Scientist: The target is a bacterial Activator of Hsp90 ATPase homologue 1/2-like C-terminal domain-containing protein: MTASSPGTVRLHRVLRAPAERIYRAFLDGDAMAKWLPPHGFTGKVHEMDARVGGVYRMSFTNFGTGSSHAFGGTFLELIPNEKLRYNDRFDDPNLPGVMETTVTLKPVMTGTEVHIEQSGIPAAIPVEFCYLGWQESLQLLAQLVEPNIPDNV

The starting binder is a nanobody: EVQLVESGGGLVKPGGSLRLSCAASGFTDSPAIMAWFRQAPGKEREFVSAISWGGITRYADSVKGRFTISRDNAKNSLYLQMNSLRAEDTAVYYCAAALFLGNKPEKAYWGQGTLVTVSS

Predicted starting complex, target first:
Amino acid sequence: MTASSPGTVRLHRVLRAPAERIYRAFLDGDAMAKWLPPHGFTGKVHEMDARVGGVYRMSFTNFGTGSSHAFGGTFLELIPNEKLRYNDRFDDPNLPGVMETTVTLKPVMTGTEVHIEQSGIPAAIPVEFCYLGWQESLQLLAQLVEPNIPDNV
Amino acid sequence: EVQLVESGGGLVKPGGSLRLSCAASGFTDSPAIMAWFRQAPGKEREFVSAISWGGITRYADSVKGRFTISRDNAKNSLYLQMNSLRAEDTAVYYCAAALFLGNKPEKAYWGQGTLVTVSS
Repeated sequence: MTASSPGTVRLHRVLRAPAERIYRAFLDGDAMAKWLPPHGFTGKVHEMDARVGGVYRMSFTNFGTGSSHAFGGTFLELIPNEKLRYNDRFDDPNLPGVMETTVTLKPVMTGTEVHIEQSGIPAAIPVEFCYLGWQESLQLLAQLVEPNIPDNV
Repeated sequence: EVQLVESGGGLVKPGGSLRLSCAASGFTDSPAIMAWFRQAPGKEREFVSAISWGGITRYADSVKGRFTISRDNAKNSLYLQMNSLRAEDTAVYYCAAALFLGNKPEKAYWGQGTLVTVSS
């Protein structure tokens, strides 16, 4: 079988929040640490230089075992409240290549239409796993950005 | 060492049911994702169903409504309840797992498979 081409996932979701809040959630280290880690993991952002050419670094730590998984990349394109594109490379040298993630945001009547495309997924990794991962993270993102919680009422 | 061991395969008539199990051992971390794939003779391996640690599921269109995936996180076990079986469900069923979830995928681990034959 010669179907070892890199994988791509594409997701679409309407979030009931302004595009500015969603855009900020992708570039704010404290926000990223809250919504991106999978269930059972904590997240820590070690570097977040949110500009084109800037780098980010983050880790997920298994809360039960203490095992930690670090990763990072570079911001390639940042259009305020409309688009962000970034890459990352696996720390594991046996997983060659560079993944890219593109997020586009379009205001709509009920909130913001969010499109996510992640490409360059190593062929050894089933794309269905990546879909599940994004689906889980996007649910947490919705919980972060959709509520409007008053401070002084 | 990491091992995934499938069981529960066998011969069943069309319309029948089987329950597959997969026991995962040797992981230092709980698998973030567990899944079933299958491979019929002469065909490529295809996705059947997956479940995250948090309970989010995904099914191939060909099995929706007939198959139910579940997992027991305390036992690191994965299950597939297969109902209304058809001849085209005949395949070797593989358990798969990955430790990492989200946009930072990690190497998947695979079992050796269990044969399911649906025949009159």

Where do they meet?

Colleague: The site includes a target helix running through Glu128, Phe129, Leu132 and Glu136, strands bearing His69, Phe71, Asp88 and Phe90, and nearby loops. Every structure and outcome here is predicted, with no measurements involved. Numbering is sequential along each chain, without an antibody scheme.

Scientist: Binder Ala96, at the base of CDR3, only grazes target Phe129. Verdict on A96L?

Colleague: Predicted neutral, so the starting design remains the current lead. Leucine rests against Phe129 while binder Phe37 loses touch with it, so one contact may simply replace another.

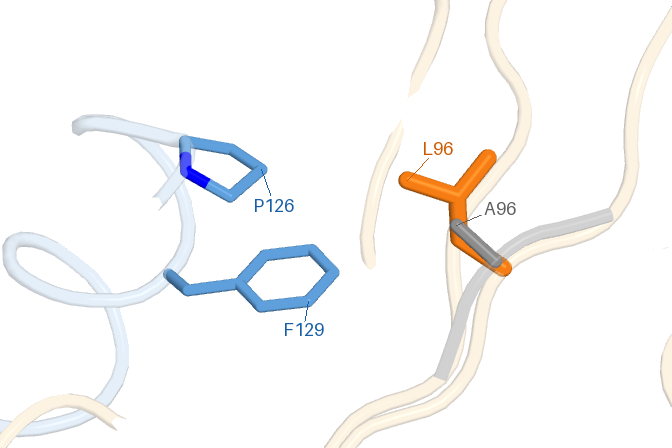
A96L beside target Pro126 and Phe129, with the old side chain gray, the new one orange and target residues blue. These views use one predicted model apiece and draw its polar contacts as dashes; the description keeps to bonds found in a majority of the models.

Scientist: CDR3 Lys104 forms a salt bridge with target Asp88, hydrogen-bonds to target Tyr56 and touches Phe71. Does K104E help or hurt?

Colleague: Neither, by prediction, and it is left out. Glutamate keeps the Phe71 contact and hydrogen-bonds to target His69, which may offset placing a negative charge near Asp88.

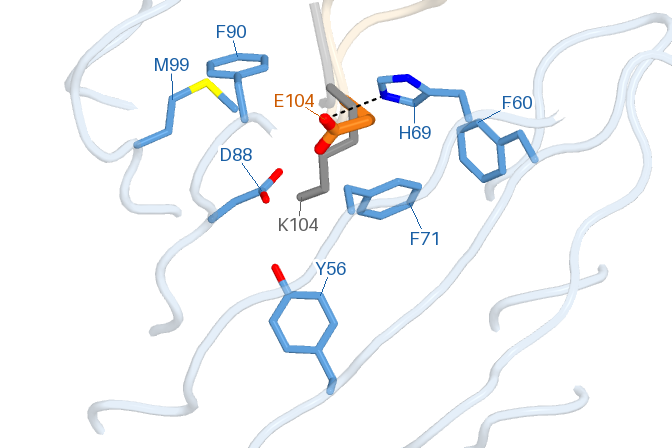
K104E with target Tyr56, His69, Phe71 and Asp88.

Scientist: CDR2 Arg58 lies against target Tyr131 and Leu132. Does R58H bring stronger binding than the current lead's?

Colleague: Yes, stronger binding is predicted, and this variant takes the lead. Histidine touches target Glu128 and Tyr131, while binder Lys104 loses its bond to target Tyr56. A compact polar ring may suit this helix surface better than a long charged chain.

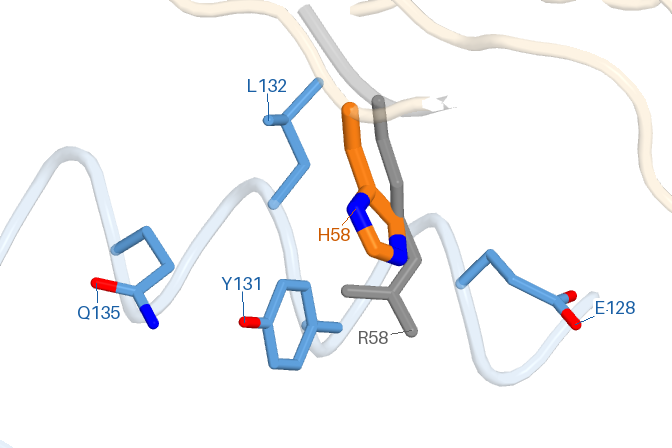
R58H with target Glu128, Tyr131 and Leu132.

Scientist: Binder Lys104 still pairs with target Asp88 and touches Phe71. Verdict on K104I?

Colleague: Detrimental in the model, so lysine stays. Isoleucine meets target Phe60 and Phe71 but makes no polar interaction. Since glutamate is tolerated, the position seems to favor a polar tip more than a particular charge.

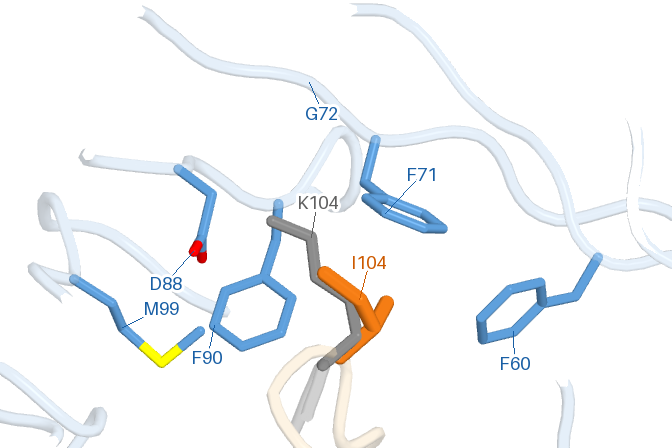
K104I with target Phe60, Phe71 and Asp88.

Scientist: CDR1 Ala35 sits against target Phe129. Does A35V help or hurt?

Colleague: It hurts predicted binding greatly, and alanine stays. Valine still touches Phe129 and some contacts appear elsewhere, but binder Ser52 and Ile56 lose packing against the target helix. The extra bulk probably disturbs how that helix is seated.

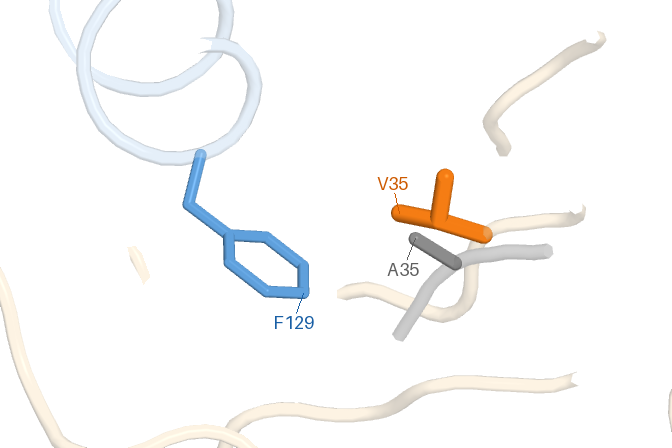
A35V with target Phe129.

Scientist: Binder His58 contacts target Glu128 and Tyr131. Does H58F strengthen binding?

Colleague: No, predicted binding weakens, so histidine is kept. Phenylalanine touches target Tyr131 and Leu132, but binder Ser52 and Ile56 lose Leu132, and binder Trp53 loses target His39. A ring alone appears insufficient; histidine's smaller size or polarity may matter.

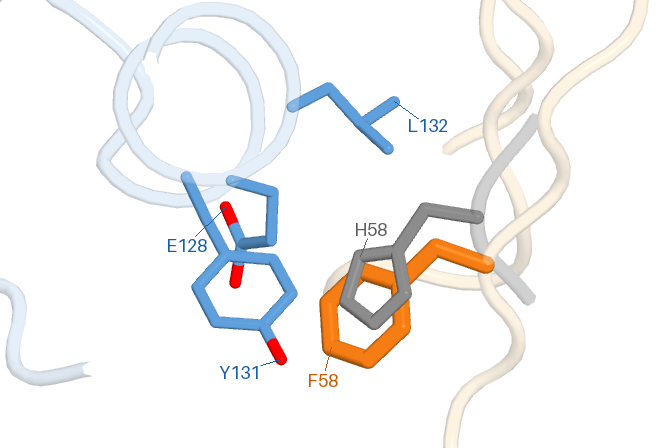
H58F with target Glu128, Tyr131 and Leu132.

Scientist: CDR3 Phe100 leans on target Phe41 and His69. Verdict on F100S?

Colleague: Predicted detrimental, and the swap is dropped. Serine only brushes target Pro38, and binder Asp29 loses a hydrogen bond to target Asn62. A small polar side chain probably leaves this space underfilled.

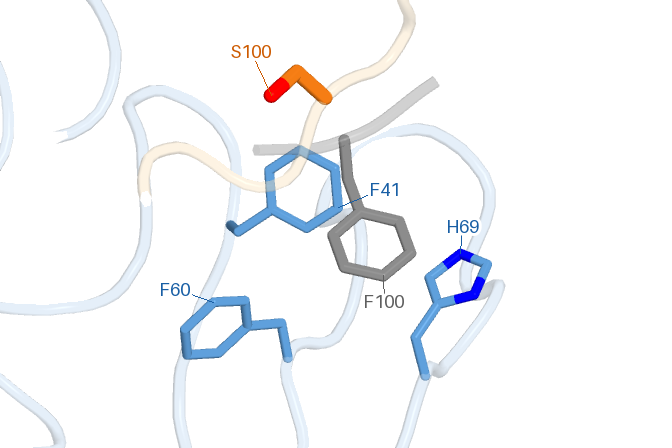
F100S with target Phe41, Phe60 and His69.

Scientist: CDR2 Ile56 spans target Leu132, Gln135 and Glu136. Does I56V help or hurt?

Colleague: It hurts in the prediction, so isoleucine remains. Valine retains only Leu132, and binder Phe100 loses target His69. Isoleucine's extra carbon seems to provide useful reach along the helix.

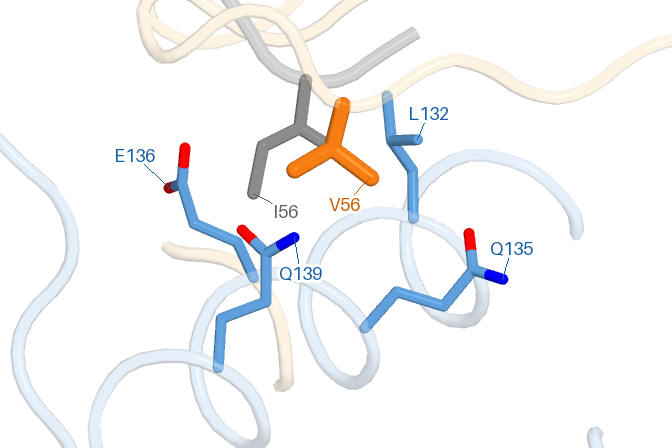
I56V with target Leu132, Gln135 and Glu136.

Scientist: CDR3 Ala108 touches target Pro126 and Phe129. Does A108F bind more strongly than the current lead?

Colleague: No, computed binding is about the same, and the lead is unchanged. Phenylalanine contacts target Ala124 and Ile125 instead, while contacts made by binder Phe100 and Leu101 rearrange. The gains and losses plausibly cancel.

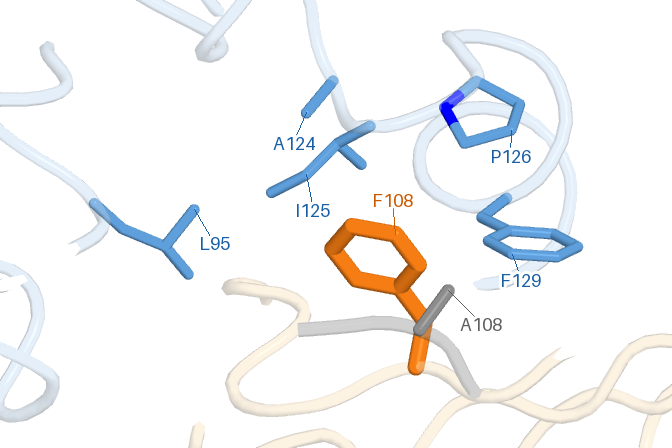
A108F with target Ala124, Ile125, Pro126 and Phe129.

Scientist: Back to binder Phe100, against target Phe41 and His69. Verdict on F100M?

Colleague: Strongly beneficial by prediction, making R58H+F100M the current lead. Methionine settles against target Phe129 and Cys130, while binder Leu101 picks up target Phe41, His69 and Phe71. A flexible hydrophobic chain may fill the space as serine cannot, while giving its neighbor more room than phenylalanine does.

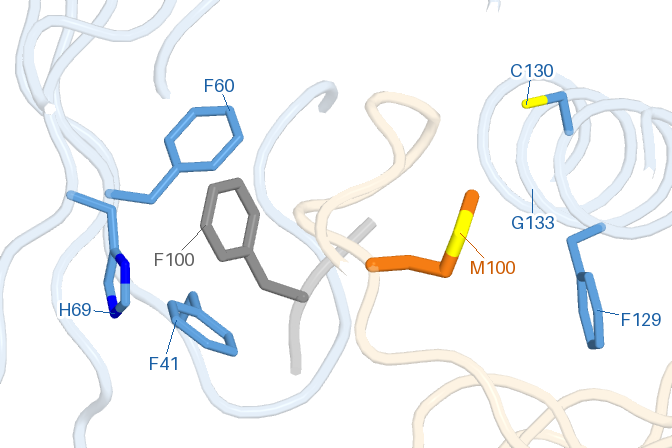
F100M with target Phe41, His69, Phe129 and Cys130.

Scientist: CDR1 Pro31 has no consistent contact with the target. Does P31N help or hurt?

Colleague: It helps predicted binding and joins the current lead. Asparagine hydrogen-bonds to the backbone of target His39. Its amide likely adds an anchor on that loop, though removing proline could also relax CDR1.

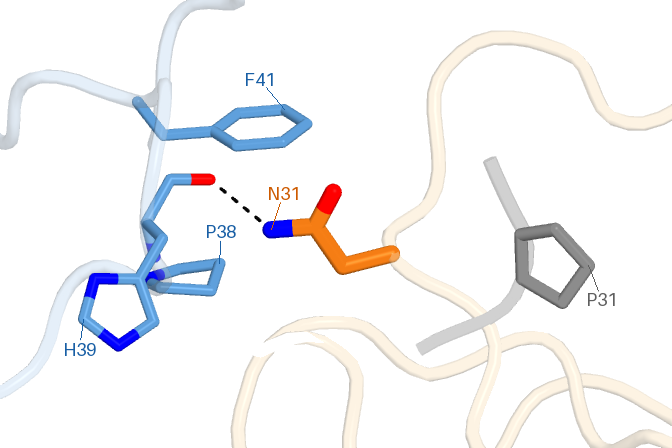
P31N with target Pro38, His39 and Phe41, the old binder overlaid on the new pose.

Scientist: Binder Ala35 still rests on target Phe129. Does A35W bring stronger binding?

Colleague: No, modelled binding weakens sharply, and alanine is retained. Tryptophan hydrogen-bonds to the backbone of target Ala124 and touches Ile125 and Pro126, but the binder shifts. Its Asn31 loses the His39 bond, and its Ile33 and Phe37 lose target Leu132 and Pro126, respectively. Together with valine, this suggests there is very little room here.

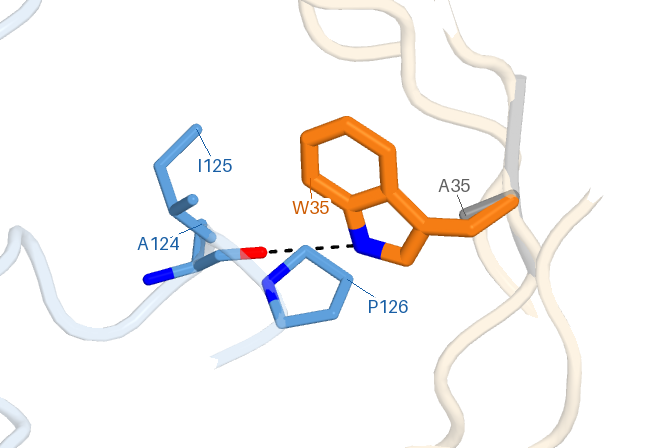
A35W with target Ala124, Ile125 and Pro126, the old binder overlaid on the new pose.

Scientist: CDR2 Gly55 just skims target Glu136. Verdict on G55L?

Colleague: Neutral in the model, so glycine stays. Leucine also makes only glancing contact with Glu136, so its added surface presumably finds little to cover.

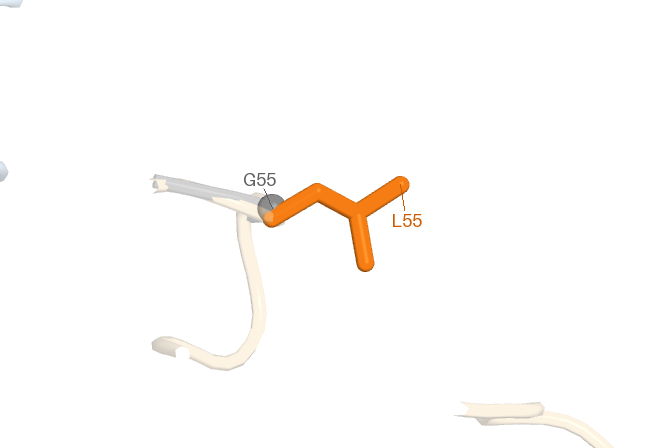
G55L, with no target residue near enough to be drawn.

Scientist: CDR3 Asn103 touches target Trp134 and hydrogen-bonds to target Ser137 and, through its own backbone, Gln118. Does N103F help or hurt?

Colleague: It is predicted to hurt and is not kept. Phenylalanine lies against target Leu36 and Trp134, but both hydrogen bonds disappear, and binder Leu101, Glu106 and Ala108 lose contacts. Those bonds probably help position the loop.

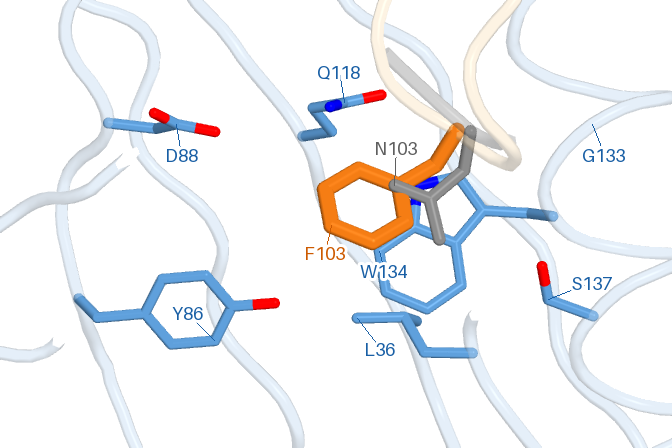
N103F with target Leu36, Gln118, Trp134 and Ser137.

Scientist: CDR3 Glu106 lies along target Phe90 and Leu95. Does E106K strengthen binding over the current lead?

Colleague: No, predicted binding roughly matches, and glutamate stays. Lysine touches the same residues, suggesting that the side chain's carbon stretch matters more than its charge.

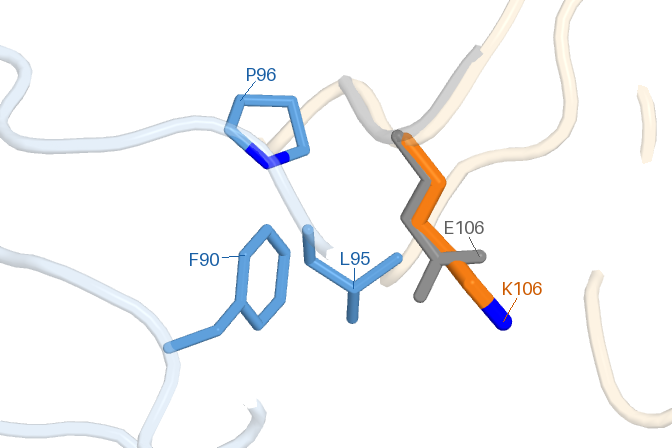
E106K with target Phe90, Leu95 and Pro96.

Scientist: Which variant ranks best overall?

Colleague: P31N+R58H+F100M, which is predicted to bind far better than the start and has a confidently modelled interface: EVQLVESGGGLVKPGGSLRLSCAASGFTDSNAIMAWFRQAPGKEREFVSAISWGGITHYADSVKGRFTISRDNAKNSLYLQMNSLRAEDTAVYYCAAALMLGNKPEKAYWGQGTLVTVSS

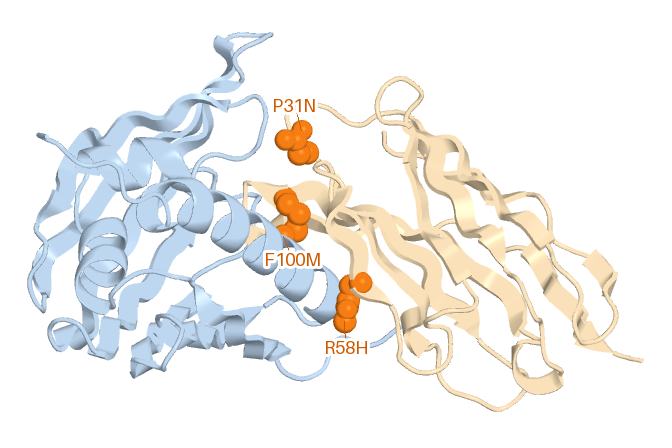
The final complex, with the target pale blue, the binder pale orange and the side chains changed by P31N+R58H+F100M as orange spheres.

Scientist: So what does this target want from a binder?

Colleague: The predictions favor a close hydrophobic fit around target Phe129, supplied by binder Ile33, Ala35, Phe37, Ala96, Ala98 and Met100. Position 35 does best small. At 100, flexible methionine beats phenylalanine, which beats serine, and neighboring Leu101 covers the aromatic residues of the target strands.

Along the target helix, they favor isoleucine's reach at binder position 56 and histidine's compact polar ring at 58. Polar anchors complete the interface: binder Asn31 to the backbone of target His39, binder Asn103 to target Gln118 and Ser137, and a long, polar-tipped side chain at binder position 104.

They argue against bulk at binder position 35, shortening at 56, serine at 100, phenylalanine at 58 or 103, and isoleucine at 104. The larger side chains tried at 55, 96 and 108, and the charge reversals at 104 and 106, offer no predicted gain.